User: How can a nanobody grip a largely helical surface where leucines and tyrosines lie among charged lysines? The target is a RusA family crossover junction endodeoxyribonuclease from Peptoniphilus.

Target sequence: MKYTLTYEIQLPTMNQVIKSNRGNKYAAASQKKKYTKLIAYYTLAQMKKEITKKVDIKCNWYCKDKRTDKDNVSTGIKFILDGLQEAGILKNDGWNEIGYIHHYFYLDKDNPRIVLELQEIQEEI

Starting nanobody: QLQLVESGGGLVQAGGSMRLSCAASRNISGYLVGWHRQAPGKQRELVAKIVDENTVYADSVKGRFTISRDNTKNTVYLQMNSLKVEDTAVYYCAAFVPSSLDTYWGQGTQVTVSS

Structure prediction before any mutation:
């Protein structure tokens, strides 16, 4: 079973996360909570079924420009996984629930977005 | 800016039913709205939440509670059936506004289930 979710939002970069943590602990906690809820909101607006099988994850990052390095962009997966759990799509994000995580990066100035693909897999015998 | 007012709480016998209402001060169409509860000495926990027609329930209330919304009345409901003493708590309505990333809370309504 394959699930595709689209998020027309921007998530904080690694540099923005680091800057928030240095400001104070309440700002860092507030940022995490806000963006986790935003992901949960968009997830639940598109999908309500809990995934109980192990999944491979494909994150397609459509960036508006190339100013942010790919590794800094990809830190947004933290908010995505937390938001999927808050939306009730995943119960957990451990080794038994998550297979491969693939990151792909594209340029799209006019429509920056995140396209998340969750592919159910069968474990090997 | 967004005000939420819970109503419909009170005393009910175990096995009974009760409906809670969360009235919003403005249009809540497109918001993530939910019910949380807090029993004495416990942490606040999610009960149910809704976006459009999509719902999530805590395992402890599945099959007994139903969340719904009436956007013409700016109101979200929680229908609680087959109530248990363990459902005794203060019930809070919460709304998440995606454009501002803000969450708004009501003041809560007490639900007491007696055996």
């Amino acid at each position: 079973m394959k699930y595709t979710l689209t998020y027309e939002i921007q998530l904080p970069t690694m540099n923005q996360v680091i800057k928030s943590n240095r400001g104070n602990k309440y700002a860092a906690a507030s940022q995490k909570k806000k963006y986790t809820k935003l992901i949960a909101y968009y997830t639940l607006a598109q999908m309500k079924k809990e995934i109980t099988k192990k999944v491979d994850i494909k994150c397609n990052w459509y960036c508006k420009d190339k100013r942010t390095d790919k590794d800094n962009v990809s830190t947004g997966i933290k908010f995505i996984l937390d938001g999927l759990q808050e939306a009730g799509i995943l119960k957990n994000d451990g080794w038994n629930e998550i297979g491969y995580i693939h990151h792909y990066f594209y340029l799209d100035k006019d429509n920056p977005r995140i396209v998340l693909e969750l592919q159910e897999i069968q474990e090997e015998i | 800016q967004l005000q939420l007012v819970e109503s419909g709480g009170g005393l009910v016998q175990a096995g009974g039913s009760m409906r809670l209402s969360c009235a919003a001060s403005r249009n809540i169409s497109g918001y993530l709205v939910g019910w949380h509860r807090q029993a004495p000495g416990k942490q606040r926990e999610l009960v149910a939440k809704i976006v459009d027609e999509n719902t999530v329930y805590a395992d402890s209330v599945k099959g007994r509670f139903t969340i719904s919304r009436d956007n013409t009345k700016n109101t979200v409901y929680l229908q609680m059936n087959s109530l248990k003493v363990e459902d005794t708590a203060v019930y809070y309505c919460a709304a998440f506004v995606p454009s501002s990333l803000d969450t708004y809370w009501g003041q809560g309504t007490q639900v007491t289930v007696s055996s």

Advisor: It has to cover the nonpolar side chains while leaving the charges access to water or a partner. All structures and outcomes here come from prediction rather than experiment. Numbering runs sequentially along each chain, with no antibody scheme.

At the start, the binder's CDR3 loop lies against target Lys34, Tyr35, Lys37, Leu38 and Tyr41, while CDR2 covers the region around target Leu44 and Ala45. Each mutant is built on and compared with the template, meaning the best design so far.

User: Is the p.Val51Phe mutant predicted to bind less well than the template?

Advisor: Yes, weaker binding is predicted. Binder Val51, in CDR2, nestles among target Tyr41, Leu44 and Ala45. With phenylalanine, no reliable binding arrangement emerges, perhaps because the ring needs more room than this spot offers.

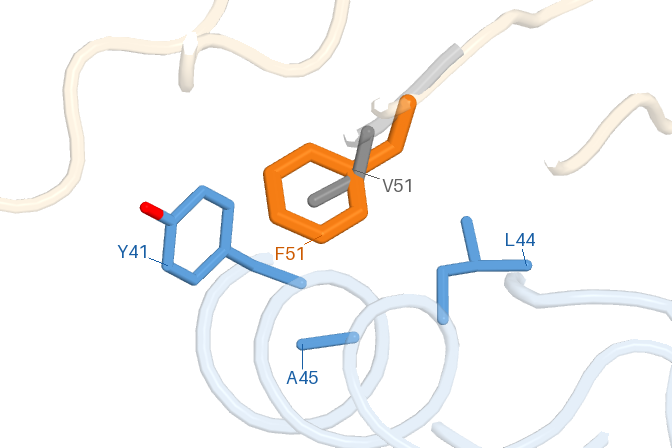
The p.Val51Phe site with target Tyr41, Leu44 and Ala45, showing the old side chain in gray, the new one in orange and target residues in blue. The close-ups each come from a single predicted structure, whose polar contacts are dashed; the text follows the consensus of the predictions, so the two can differ.

User: Is complex formation favoured or disfavoured by p.Pro98Ile?

Advisor: Strongly disfavoured, by prediction. Binder Pro98, in CDR3, rests against target Tyr41, and the mutant cannot be placed with confidence. Isoleucine is also nonpolar, so the loss may concern proline's compact ring or its restraint on the backbone.

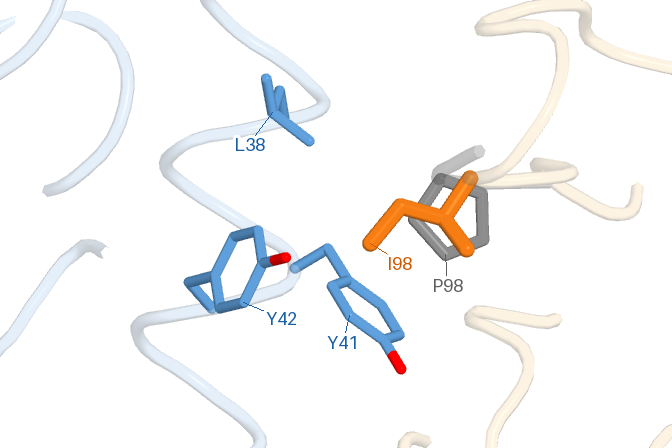
The p.Pro98Ile site with target Leu38, Tyr41 and Tyr42.

User: Is p.Leu101Phe predicted to strengthen or weaken binding?

Advisor: It is predicted to weaken it greatly. Binder Leu101, in CDR3, fits against target Lys34, Tyr35 and Leu38. Phenylalanine leaves the docking uncertain, suggesting that a flat ring is a poor replacement for a branched chain here.

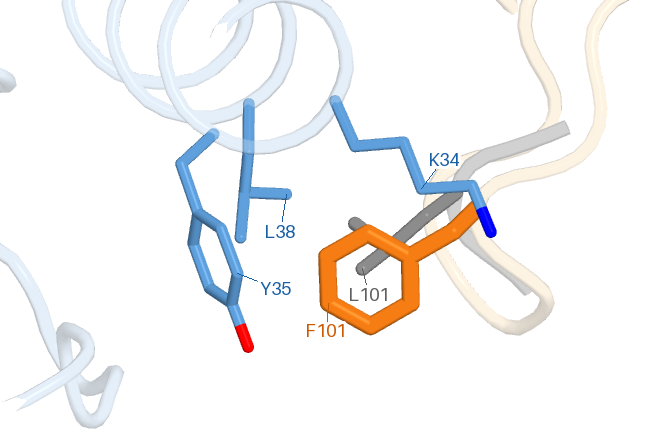
The p.Leu101Phe site with target Lys34, Tyr35 and Leu38.

User: State how p.Leu101Ala alters the interaction.

Advisor: The modelled interaction is sharply diminished, and no dependable complex appears. Alanine's methyl group is probably too short to span target Lys34, Tyr35 and Leu38 as leucine does.

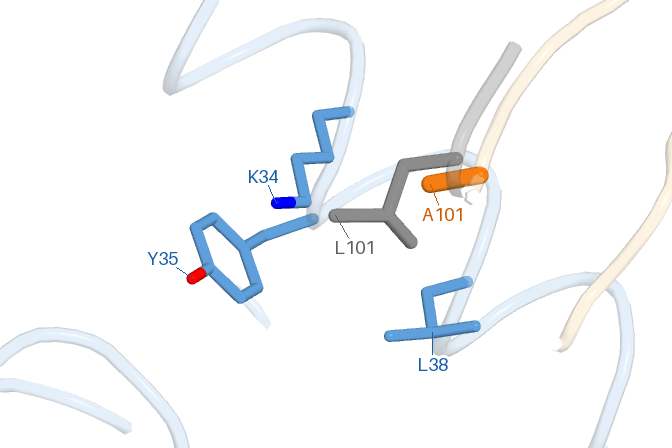
The p.Leu101Ala site with target Lys34, Tyr35 and Leu38.

User: Would one expect poorer binding from p.Pro98Met?

Advisor: Yes, much poorer binding is expected. Proline's contact with target Tyr41 gives way to an unresolved placement. Methionine is hydrophobic but flexible, and may fail to hold CDR3 in shape.

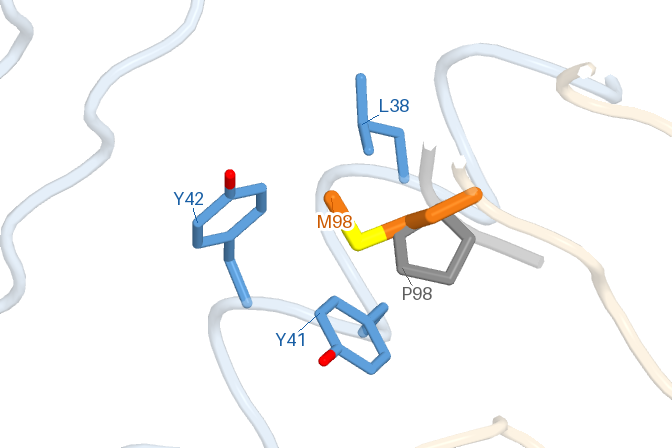
The p.Pro98Met site with target Leu38, Tyr41 and Tyr42.

User: Does p.Thr55Lys + p.Pro98Trp favour or disfavour the complex?

Advisor: It heavily disfavours the predicted complex. In the template, CDR2 Thr55 only grazes target Lys48, while binder Pro98 meets target Tyr41. The mutant has no trustworthy fit. Losing proline could suffice, and the new lysine might repel target Lys48, but the effects are not separated.

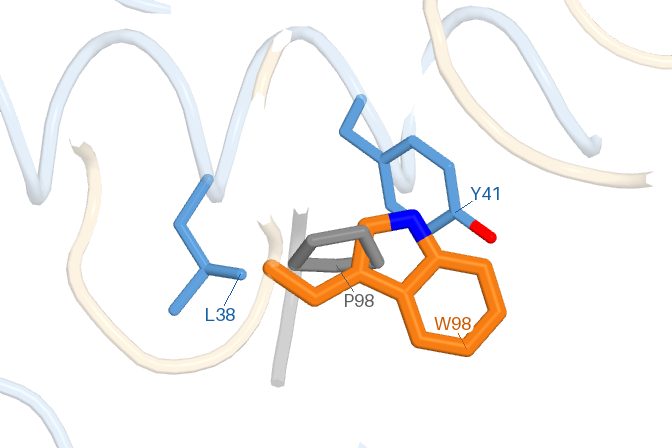
The p.Pro98Trp site, laid onto the template's pose, with target Leu38 and Tyr41.

User: Should p.Leu101Arg strengthen or weaken binding?

Advisor: It is predicted to weaken it severely. No clear arrangement replaces leucine's contacts with target Lys34, Tyr35 and Leu38. A bulky positive group is plausibly unwelcome on a nonpolar patch beside a lysine.

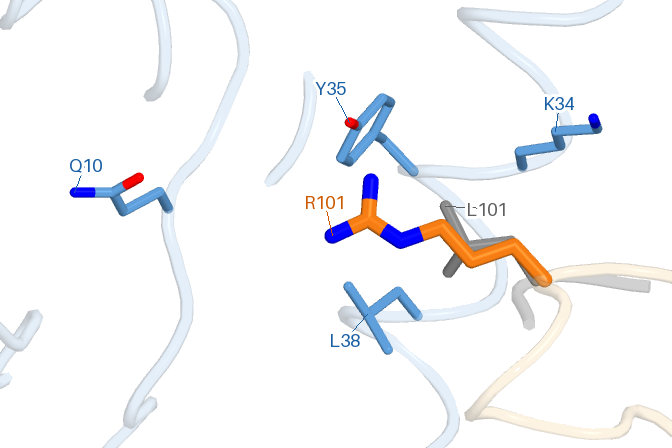
The p.Leu101Arg site, laid onto the template's pose, with target Gln10, Lys34, Tyr35 and Leu38.

User: How does p.Val51Tyr + p.Thr55Leu alter the interaction?

Advisor: The computed interaction is greatly diminished. Binder Val51 touches target Tyr41, Leu44 and Ala45, and binder Thr55 brushes target Lys48, but their replacements cannot be located reliably. Crowding at position 51 would agree with the phenylalanine mutant, although the new leucine may contribute.

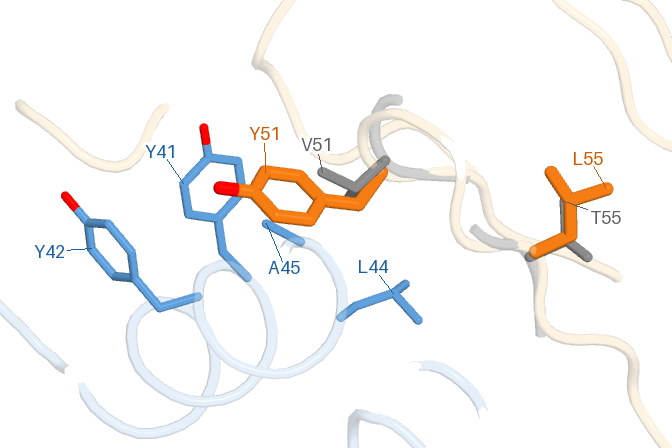
The p.Val51Tyr + p.Thr55Leu sites, laid onto the template's pose, with target Tyr41, Tyr42, Leu44 and Ala45.

User: Is weaker binding predicted with p.Leu32Phe + p.Phe96Trp?

Advisor: Yes, far weaker binding is predicted. CDR1 Leu32 skims target Tyr41 and Leu44, and CDR3 Phe96 lies across target Lys37, Leu38 and Tyr41. Enlarging both leaves no convincing complex, possibly through crowding, and neither substitution can be blamed alone.

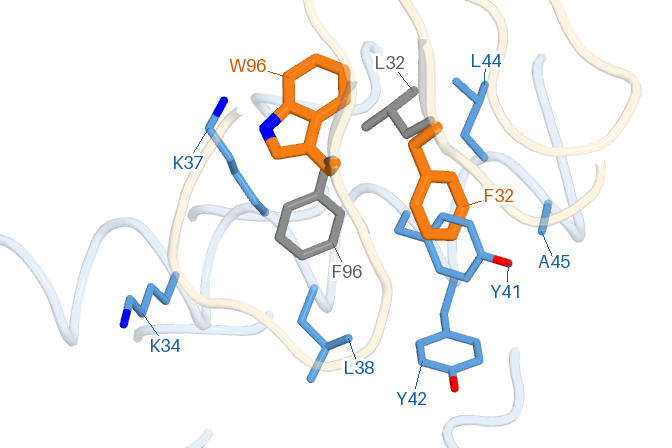
The p.Leu32Phe + p.Phe96Trp sites, laid onto the template's pose, with target residues including Lys37, Leu38, Tyr41 and Leu44.

User: Is complex formation favoured or disfavoured by p.Asp52Arg?

Advisor: Favoured, in the prediction. Binder Asp52, in CDR2, has no consistent partner. Arginine lies against target Ala45 and hydrogen-bonds to its backbone, probably helped by its length and by donor groups that aspartate lacks. This mutant becomes the template.

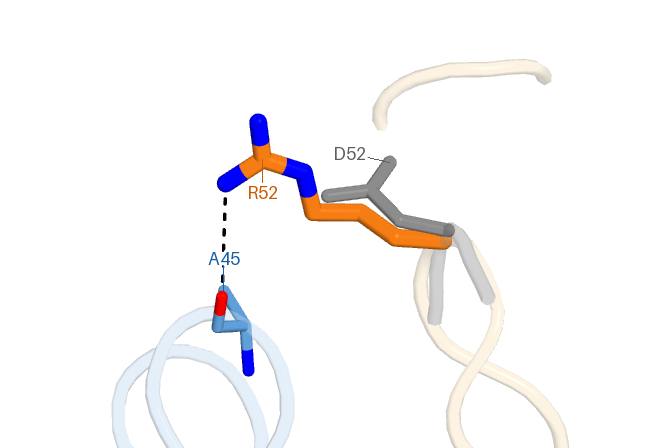
The p.Asp52Arg site with target Ala45.

User: Is p.Thr103Glu predicted to strengthen or weaken binding?

Advisor: It is predicted to strengthen it. Binder Thr103, in CDR3, hydrogen-bonds to target Lys37, whereas glutamate runs alongside that lysine and forms a salt bridge with it. The charge pairing apparently outweighs a lost contact between binder Phe96 and target Tyr41. The substitution is carried forward.

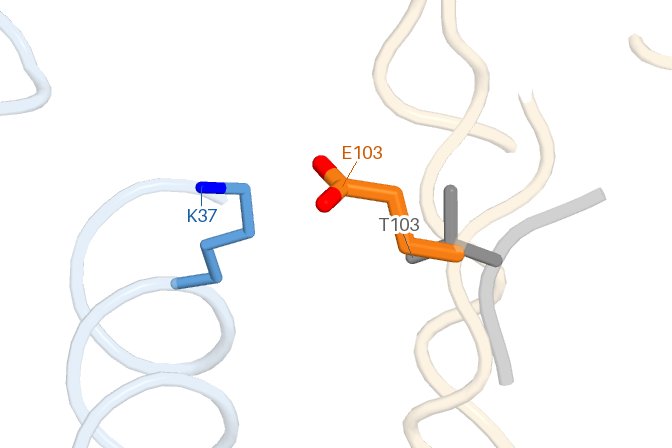
The p.Thr103Glu site with target Lys37.

User: State how p.Lys49Asn changes the interaction.

Advisor: The predicted interaction is much diminished. Binder Lys49, in CDR2, leans on target Leu44 and hydrogen-bonds to the backbone of target Glu86. The shorter asparagine scarcely reaches either. Binder Arg52 also loses its hold on target Ala45, suggesting that the lysine helps seat the loop.

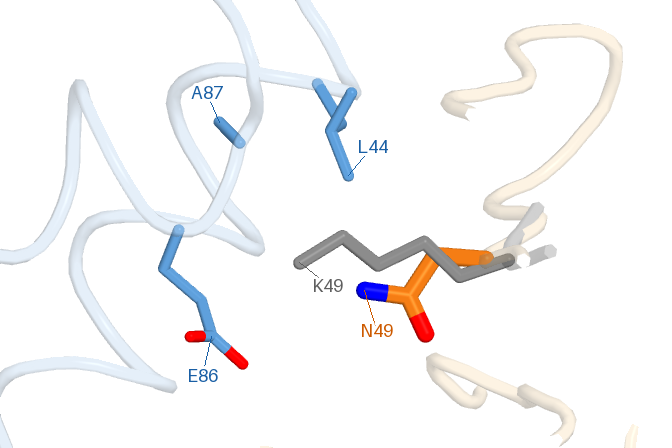
The p.Lys49Asn site with target Leu44, Glu86 and Ala87.

User: Would one expect p.Leu101Trp to bind less well than the template?

Advisor: Yes, it is expected to bind far less well. Leucine sits against target Lys34, Tyr35 and Leu38, but tryptophan yields no credible placement. Its double ring is likely too broad and rigid for this patch.

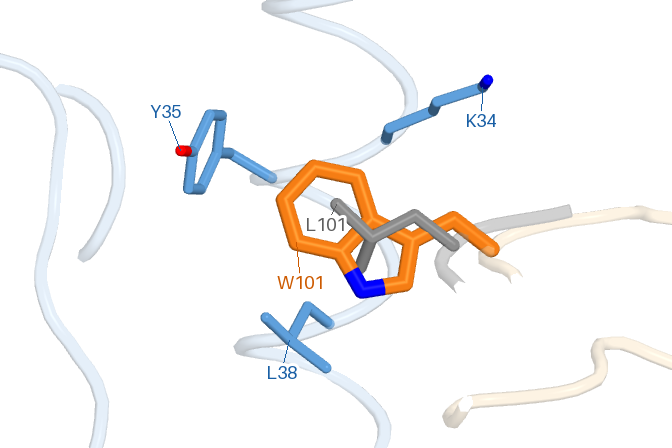
The p.Leu101Trp site with target Lys34, Tyr35 and Leu38.

User: Does p.Leu32Met + p.Val56Leu favour or disfavour complex formation?

Advisor: It favours it, as modelled. In the current template, binder Leu32 rests on target Tyr41, and methionine keeps that contact. In CDR2, Val56 touches target Leu44 and Ala87, while the longer leucine meets target Ala87 and Gly88. Binder Phe96 regains target Tyr41, though binder Arg52 loses its hydrogen bond to the target backbone. Better nonpolar fit may explain the gain, but neither substitution is isolated. Both enter the template.

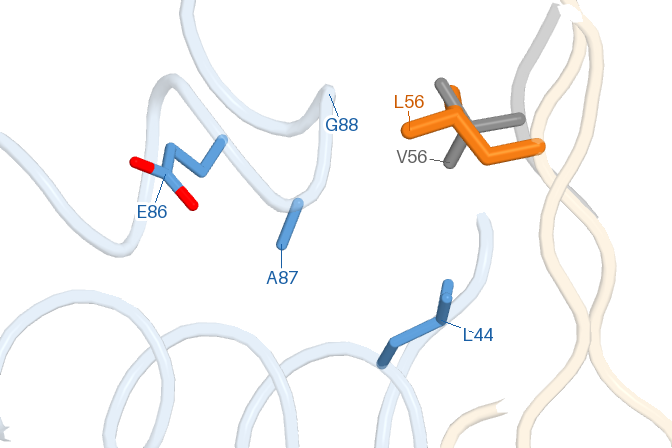
The p.Val56Leu site with target Leu44, Glu86, Ala87 and Gly88.

User: Should p.Leu56Ile + p.Leu101Lys strengthen or weaken binding?

Advisor: It is predicted to weaken it. Binder position 56 trades target Ala87 and Gly88 for Leu44. Binder Lys101 still contacts target Lys34, Tyr35 and Leu38, presumably through its slender hydrocarbon stem, but brings a positive charge. Elsewhere, binder Met32 gains target Ala40, and binder Lys49 forms a salt bridge with target Glu86 while nearing the like charge of target Lys37. These mixed changes identify no single cause, and the template stays.

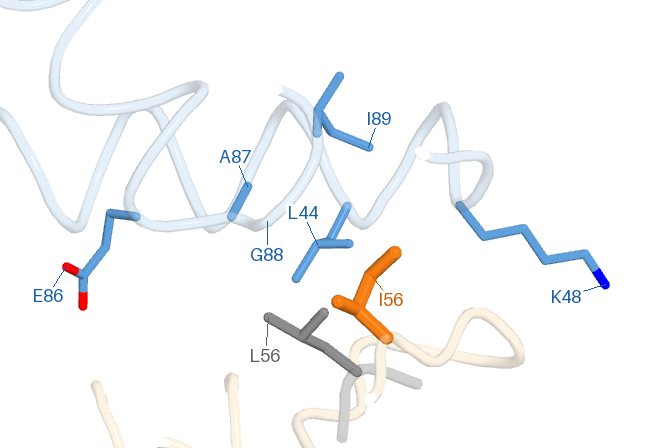
The p.Leu56Ile site with target residues including Leu44, Ala87 and Gly88.

User: How does p.Arg52Val + p.Thr55Asp alter the interaction?

Advisor: It leaves the predicted interaction about the same. Valine gives up arginine's contact with target Ala45, while aspartate replaces threonine's hydrogen bond to target Lys48 with a salt bridge. Binder Lys49 also slips off target Leu44. Gain and losses may cancel, and neither substitution is kept.

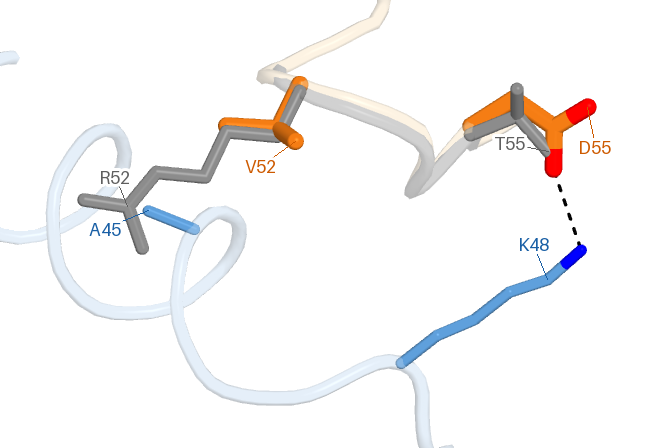
The p.Arg52Val + p.Thr55Asp sites with target Ala45 and Lys48.

User: Which design ranks best overall?

Advisor: The one carrying p.Leu32Met + p.Asp52Arg + p.Val56Leu + p.Thr103Glu. It is predicted to bind far better than the start, and its interface is modelled with confidence.

Final sequence: QLQLVESGGGLVQAGGSMRLSCAASRNISGYMVGWHRQAPGKQRELVAKIVRENTLYADSVKGRFTISRDNTKNTVYLQMNSLKVEDTAVYYCAAFVPSSLDEYWGQGTQVTVSS

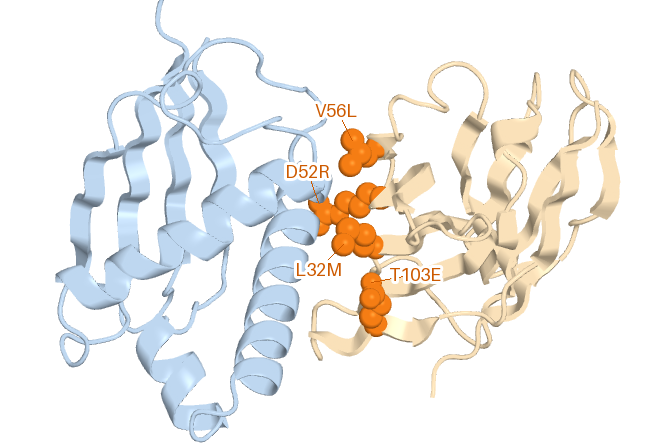
The whole final complex, with the target pale blue, the binder pale orange and side chains that differ from the start as orange spheres.

User: What does this target want from a binder?

Advisor: The predictions favour a closely fitted nonpolar core over target Leu38, Tyr41 and Leu44. The binder supplies compact Val51, aromatic Phe96, rigid Pro98 and branched Leu101, with Met32 and Leu56 favoured as a pair.

Around that core, they favour polar groups that reach a partner. Binder Glu103 and framework Asp59 pair with target Lys37 and Lys91, respectively. Binder Lys49 and Asn54 hydrogen-bond to the target backbone, binder Thr55 to target Lys48, and the backbone of binder Gly30 to target Tyr41. Arginine is preferred to aspartate at binder position 52, though valine is comparable when accompanied by Asp55.

On the binder, the predictions argue against aromatic rings at 51, replacing proline at 98, shortening Lys49 to asparagine, and enlarging 32 and 96 together with bulky rings. At 101, they favour leucine over tiny, aromatic or positively charged side chains.